Student: The target is a bacterial acyltransferase, possibly just one domain of it: MHLICADKAEIKIGDNVRFANGFQHIGCSNGIRIGNNVLVAAFVHINDGNHKYVDIDIPIINQGSYSKGKIKIGNNVWIGHSAHILGGVEIGDNVVIGAGAVVTRNIPPFSVAVGNPARVIKKYDKGIKKWIRV

The starting design is a 78-residue minibinder: MFKLSLVDGNLVIEADIPSNVSLTMKLEDGVVTVEAIAKKDPKNPKTVKFTLKLDDPDIYAKMAKYQAEMQELFAAAQ

Co-folded model of the target and the binder:
Amino acid sequence: MHLICADKAEIKIGDNVRFANGFQHIGCSNGIRIGNNVLVAAFVHINDGNHKYVDIDIPIINQGSYSKGKIKIGNNVWIGHSAHILGGVEIGDNVVIGAGAVVTRNIPPFSVAVGNPARVIKKYDKGIKKWIRV
Amino acid sequence: MFKLSLVDGNLVIEADIPSNVSLTMKLEDGVVTVEAIAKKDPKNPKTVKFTLKLDDPDIYAKMAKYQAEMQELFAAAQ
Repeated sequence: MHLICADKAEIKIGDNVRFANGFQHIGCSNGIRIGNNVLVAAFVHINDGNHKYVDIDIPIINQGSYSKGKIKIGNNVWIGHSAHILGGVEIGDNVVIGAGAVVTRNIPPFSVAVGNPARVIKKYDKGIKKWIRV
Repeated sequence: MFKLSLVDGNLVIEADIPSNVSLTMKLEDGVVTVEAIAKKDPKNPKTVKFTLKLDDPDIYAKMAKYQAEMQELFAAAQ
């Protein structure tokens, strides 16, 4: 995998984080934290950067960049093949992100999220000890 | 594996991080700080920490030195 860090930015990768054989990109403009016991499949992109576009009087290429906020990935997470994690997203503990998912919003702990944009399709019910379709 | 390169003036880390190693990379005011902590023995963690000024005229020699130190830490951690 590749790590790139912009000025005043920090990447932190915890223990037992495995990057599958293939390419992954971690591009940091503000902050990216990956916790412990994380599987990162091939072709995953984690990038907290964005471009400004809202001023129609200035070409987009000249409006500059920003970060929507830091990315935080919790513990015991599986990030599926070709998933994209966007800026300002917090992924909780015990989460599965489906292959090809585009994560644009926070994912609560004990969840399976899939799709573009990613939506939670299962939650773990601790009372009955099962993953429940939602 | 741990490899340092410069791509368009940016320091890029290419790595296969061992399971018992944590890694931090920070850039501030043209200075990159990298820290790896190996916890194969949790009561005696081993650390490699280095800094690189991106405008250092000796940057490639220092990159080669720090790359070797980090590869040594990664090998010992497995």

Where do they meet?

Tutor: At the start of the target chain. The binder's second strand pairs with target Met1 and Leu3, and its third with the stretch from target Lys8 to Ile13. The structures and outcomes here, however plausible, are all computed rather than measured.

Student: Binder Glu14 rests against target His2. Does E14Q sacrifice binding strength?

Tutor: No, predicted strength is preserved. Gln14 keeps that contact, so the charge seems dispensable. The start remains the current lead, since only improvements carry forward.

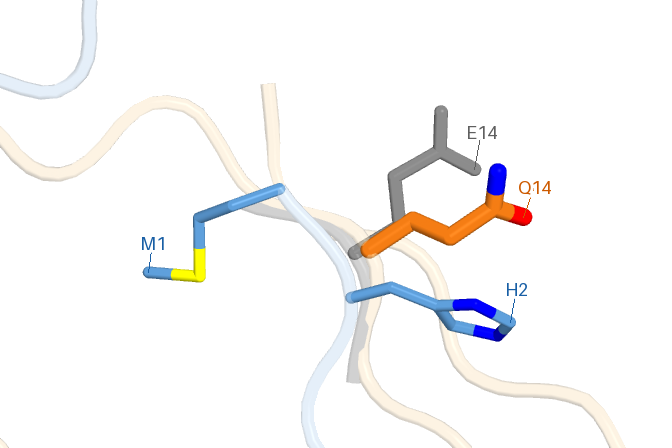
E14Q beside target Met1 and His2, with the old side chain gray, the new one orange and target residues blue. The close-ups each come from a single predicted structure, whose polar contacts are dashed; some don't hold up in repeat predictions, and the text doesn't count them.

Student: Binder Ile13 touches target Leu3 and shares a backbone hydrogen bond with it. Does I13V make a better or worse binder?

Tutor: Neither; the predictions are comparable. The smaller valine, also a good strand former, keeps both interactions.

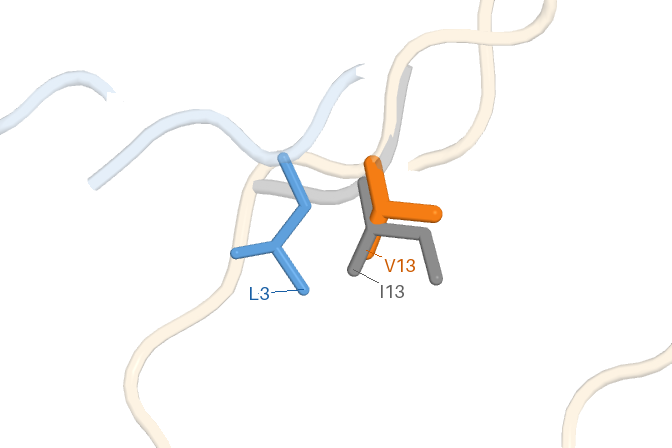
I13V beside target Leu3.

Student: Binder Leu23 pairs with the backbone of target Ile13, and binder Lys26 touches target Glu10. What is the outcome of L23Y+K26R?

Tutor: No meaningful shift is predicted. Tyr23 adds packing against target Leu3 and Ile13, and Arg26 still meets Glu10. Binder Met25 loses Leu3, however, perhaps offsetting the gain.

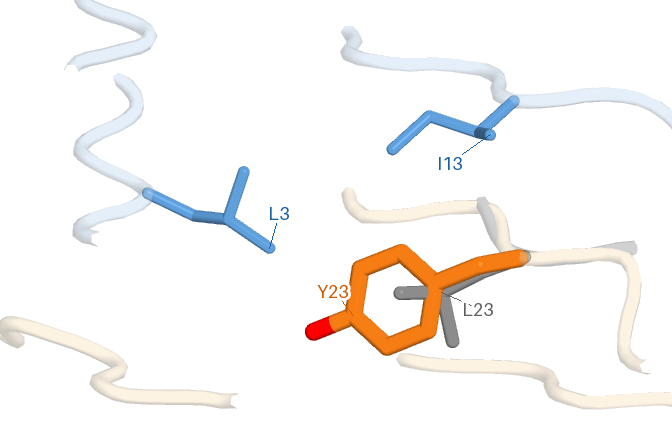
L23Y with target Leu3 and Ile13.

Student: Binder Ile17 lies against target Met1 and Ile13. Binder Asp29 makes a backbone hydrogen bond to target Asp7, a nearby like charge. How does I17R+D29V compare with the current lead?

Tutor: It probably falls far short, and no reliable bound arrangement emerges. Placing charged arginine among nonpolar side chains may be costly, but either loop change could be responsible.

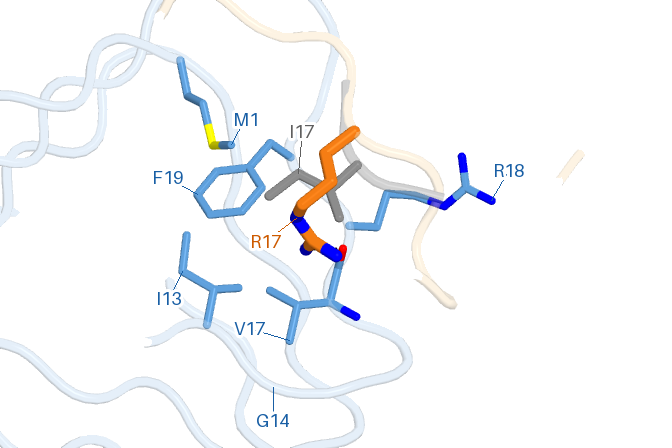
I17R with target residues including Met1, Ile13 and Phe19.

Student: Back to binder Ile13, on target Leu3. Is the target bound less tightly after I13F?

Tutor: No, about equally tightly, as modelled. Phe13 keeps both interactions, so this position seems tolerant of size. Binder Ser19 gains a backbone bond with target Val17 and binder Leu23 packs against target Ile13, while binder Met25 loses target Cys5.

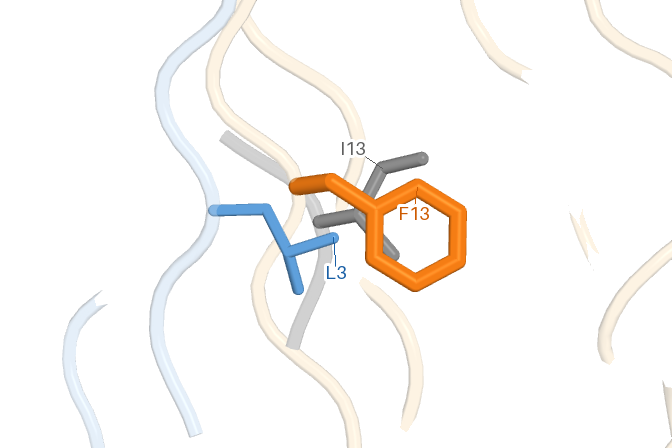
I13F beside target Leu3.

Student: Binder Ala15 touches target Met1 and pairs with its backbone, while binder Lys26 meets target Glu10. Is A15R+K26R better than the current lead?

Tutor: No, they are predicted to be on par. Arg15 loses the packing but keeps the backbone bond, which may matter more. Arg26 stays on Glu10.

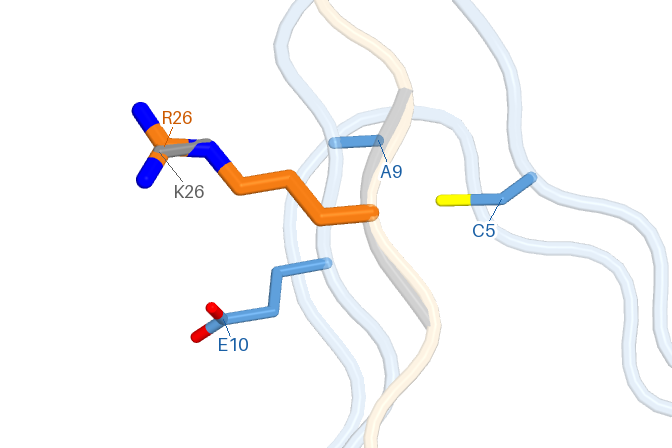
K26R with target Cys5, Ala9 and Glu10.

Student: Binder Asn20, in a loop, grazes target Asp15, and binder Leu23 pairs with target Ile13. Does N20G+L23Y sacrifice strength?

Tutor: No, computed strength holds. Gly20 brushes target Asn16, and Tyr23 leans on target Ile13. Binder Leu11 and Glu28 gain contacts while binder Ser19, Thr24 and Met25 lose some, possibly an even trade.

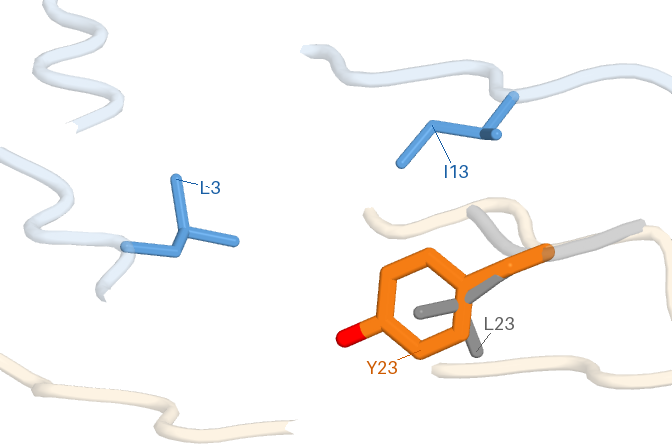
L23Y with target Leu3 and Ile13.

Student: Binder Ile13 pairs with target Leu3, and binder Glu14 touches target His2. Is the binder better or worse with I13P+E14D?

Tutor: Worse, by prediction. Pro13 still touches Leu3 but loses the backbone bond, and binder Met25 loses Leu3. Asp14 adds a hydrogen bond to target Met1's backbone. Proline lacks the amide hydrogen used in strand pairing, making it the likelier cause.

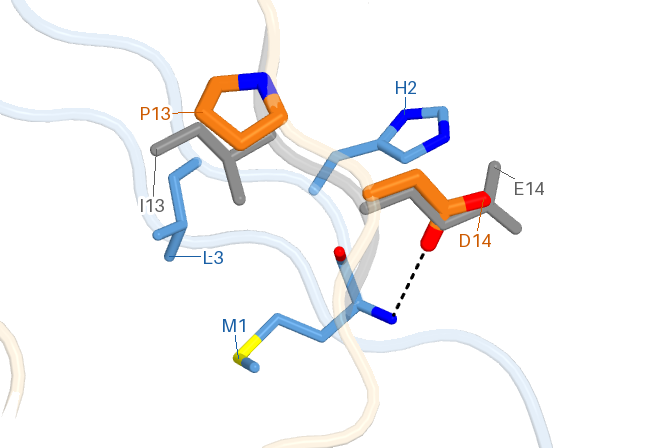
I13P+E14D with target Met1, His2 and Leu3.

Student: Binder Ile17 contacts target Met1 and Ile13. Binder Met25 lies on target Leu3 and Cys5 and pairs with target Ile11. What comes of I17L+M25R?

Tutor: A reduction in predicted binding, with no dependable pose to inspect. A charge on that nonpolar patch is a plausible cause, though this round does not isolate it.

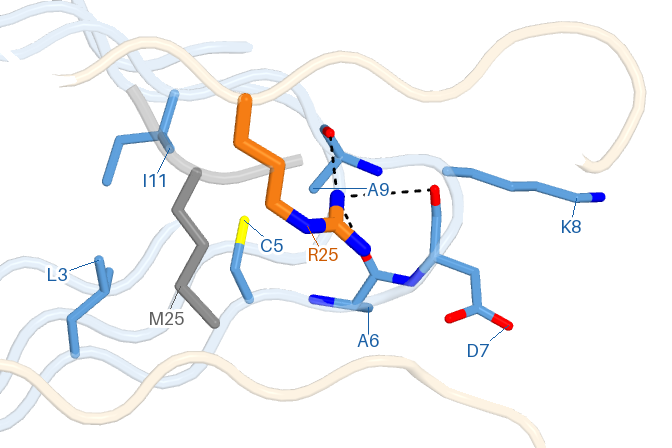
M25R with target residues including Leu3, Cys5 and Ile11.

Student: Binder Met25 has those same contacts, and binder Glu72, in the helix, has no steady target partner. How does M25F+E72A compare with the current lead?

Tutor: It probably outperforms it by a wide margin, and becomes the current lead. Phe25 keeps the backbone bond and spreads across target Leu3, Ile4, Cys5 and Ile11. Ala72 has no steady contact either, so the ring's broader nonpolar coverage is the likely explanation, although the changes come together.

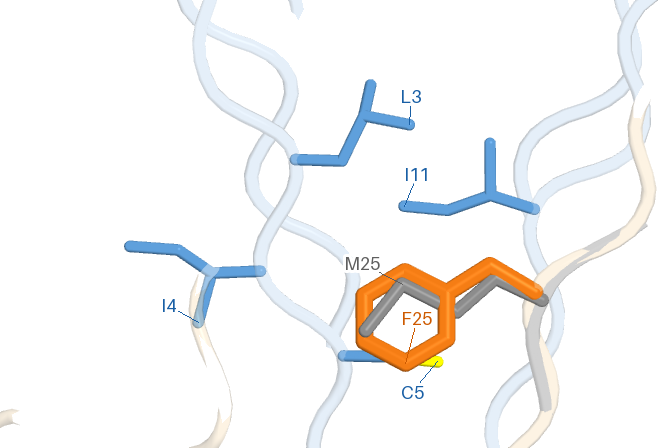
M25F with target Leu3, Ile4, Cys5 and Ile11.

Student: In this lead, binder Glu14 touches target His2, and binder Ile17 only target Met1. Is binding less tight after E14D+I17L?

Tutor: No, it is predicted to be tighter, and both changes carry forward. Asp14 hydrogen-bonds to His2, and Leu17 reaches target Met1, Ile13 and Phe19. Binder Leu23 also packs against target Ile13, and binder Asp29 forms a salt bridge with target Lys8. The shorter acid, leucine's different branching, or both may fit better.

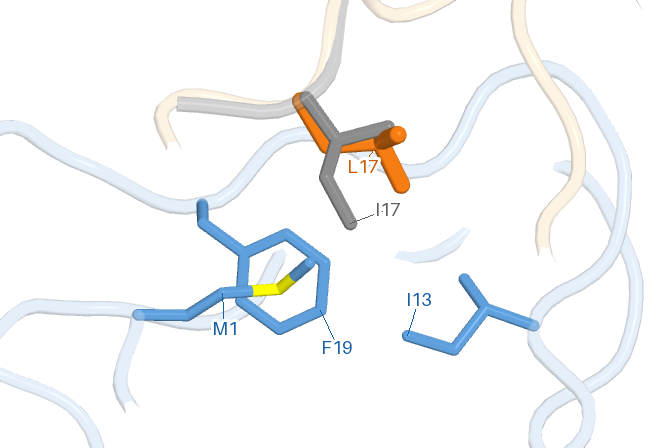
I17L with target Met1, Ile13 and Phe19.

Student: Binder Leu23 now both pairs with and rests on target Ile13, while binder Glu28 skims target Asp7 and Lys8. Is L23R+E28A the better binder?

Tutor: No, it is expected to be far poorer, and its placement is uncertain. Tyrosine is tolerated at position 23 in earlier rounds, so charge beside nonpolar residues seems a likelier problem than bulk. E28A may also contribute.

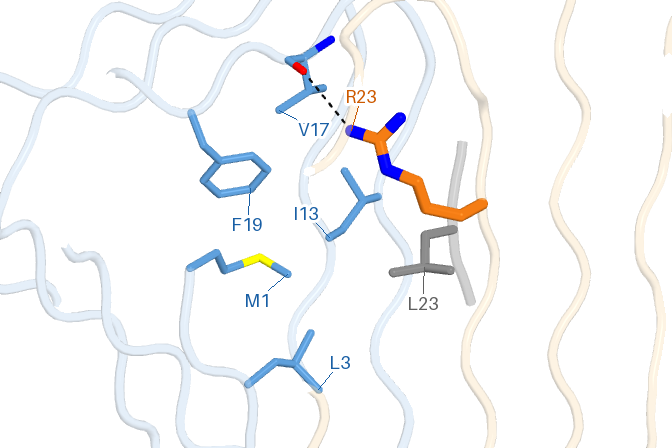
L23R with target Met1, Leu3, Ile13, Val17 and Phe19.

Student: Binder Leu27 touches target Ala6 and Asp7 and makes backbone bonds with target Lys8 and Ala9. Does L27Q sacrifice strength?

Tutor: No, predicted strength improves, making this the current lead. Gln27 keeps those contacts and hydrogen-bonds to target Cys5's backbone, while binder Gly30 gains a backbone bond to Asp7. An amide probably suits this turn because it can engage backbone groups that leucine's side chain cannot.

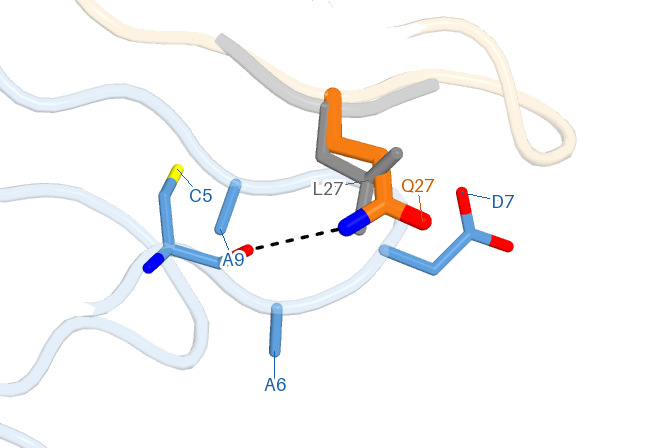
L27Q with target Cys5, Ala6, Asp7 and Ala9.

Student: Binder Lys26 still sits against target Glu10. Is K26R alone better or worse?

Tutor: Neither; it is computed to be comparable and is not kept. Arginine offers the same charge and the same contact.

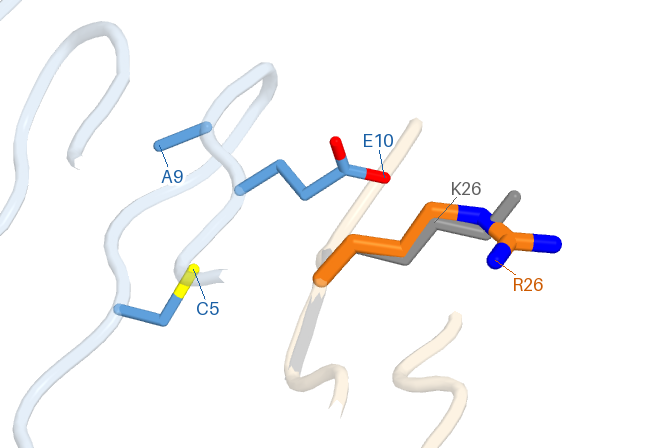
K26R with target Cys5, Ala9 and Glu10.

Student: Binder Ala15 pairs with target Met1. Binder Asp29 bonds to target Asp7 and bridges to target Lys8. What is the outcome of A15Y+D29N?

Tutor: A large predicted reduction. Tyr15 packs against target Met1 and Leu3, but binder Leu17 loses Met1. Asn29 keeps the backbone bond and removes the like charge near Asp7, yet gives up the salt bridge. Either loss could matter.

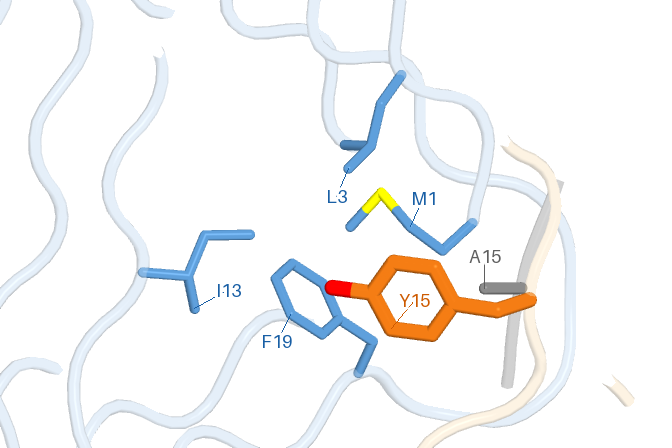
A15Y with target Met1, Leu3, Ile13 and Phe19.

Student: Binder Asp14 hydrogen-bonds to target His2, and binder Lys39, in a loop, forms a salt bridge with target Asp15. How does D14P+K39R compare with the current lead?

Tutor: It probably underperforms. Arg39 keeps the bridge, whereas Pro14 touches His2 without the hydrogen bond. Glutamate and glutamine also lack that bond, but proline may additionally distort the strand.

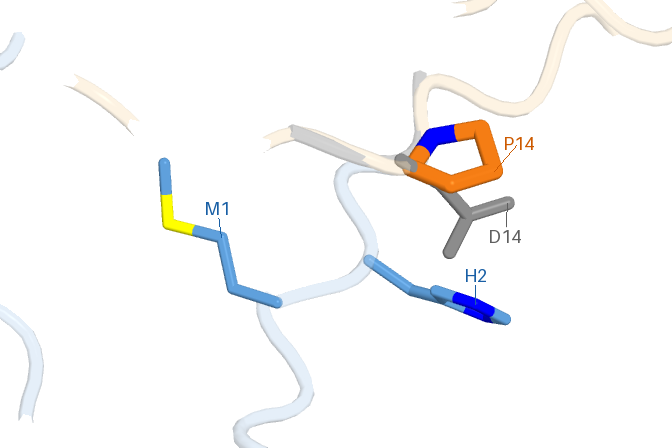
D14P beside target Met1 and His2.

Student: Binder Leu11 only brushes target Leu3, Ile4 and Cys5, and binder Asp29 engages target Asp7 and Lys8. Is the target held less tightly after L11E+D29A?

Tutor: Yes, less tightly, as modelled. Glu11 remains peripheral. Ala29 keeps its backbone bond but loses the salt bridge, and binder Gly30 loses its bond to Asp7. Those losses may explain it, though the new charge at position 11 could contribute.

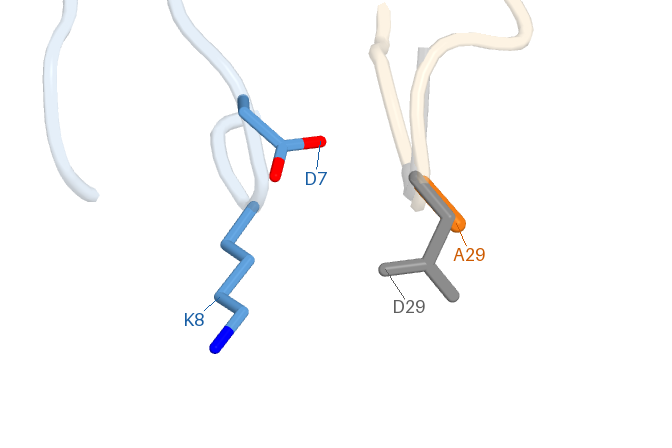
D29A with target Asp7 and Lys8.

Student: Which design is best overall?

Tutor: The one carrying E14D+I17L+M25F+L27Q+E72A, predicted to be far better than the start, with a confidently modelled interface: MFKLSLVDGNLVIDADLPSNVSLTFKQEDGVVTVEAIAKKDPKNPKTVKFTLKLDDPDIYAKMAKYQAEMQALFAAAQ

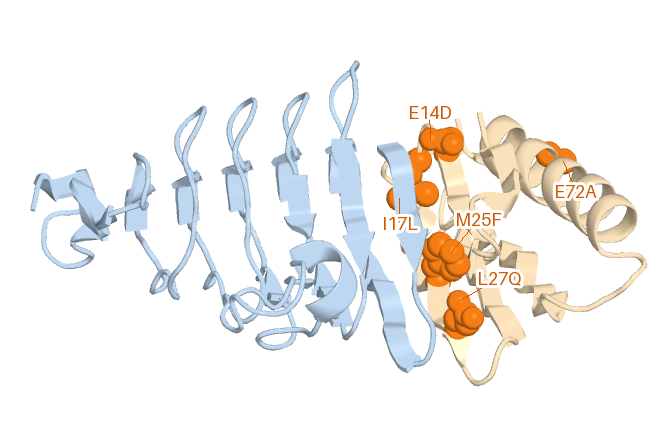
The final complex, with the target pale blue, the binder pale orange and side chains that differ from the start as orange spheres.

Student: What does this target want from a binder?

Tutor: The predictions favor two strands paired with the target's backbone through binder positions 13, 15, 23, 25 and 27. They favor nonpolar side chains over the target's nonpolar face: binder Phe25 on target Leu3, Ile4, Cys5 and Ile11, binder Leu17 on target Met1, Ile13 and Phe19, and binder Leu23 on target Ile13.

Around that core they favor polar partners: binder Gln27 for target Cys5's backbone, binder Asp14 for target His2, binder Asp29 for target Lys8, and a positive residue at binder position 39 for target Asp15. Only Gln27's benefit is shown by a change made alone.

Swapping among the nonpolar residues tried at binder position 13, or to arginine at 26, makes little predicted difference. The poorer designs, all from paired changes, suggest avoiding arginine at 17, 23 or 25, proline at 13 or 14, tyrosine at 15, and loss of the acid at 29.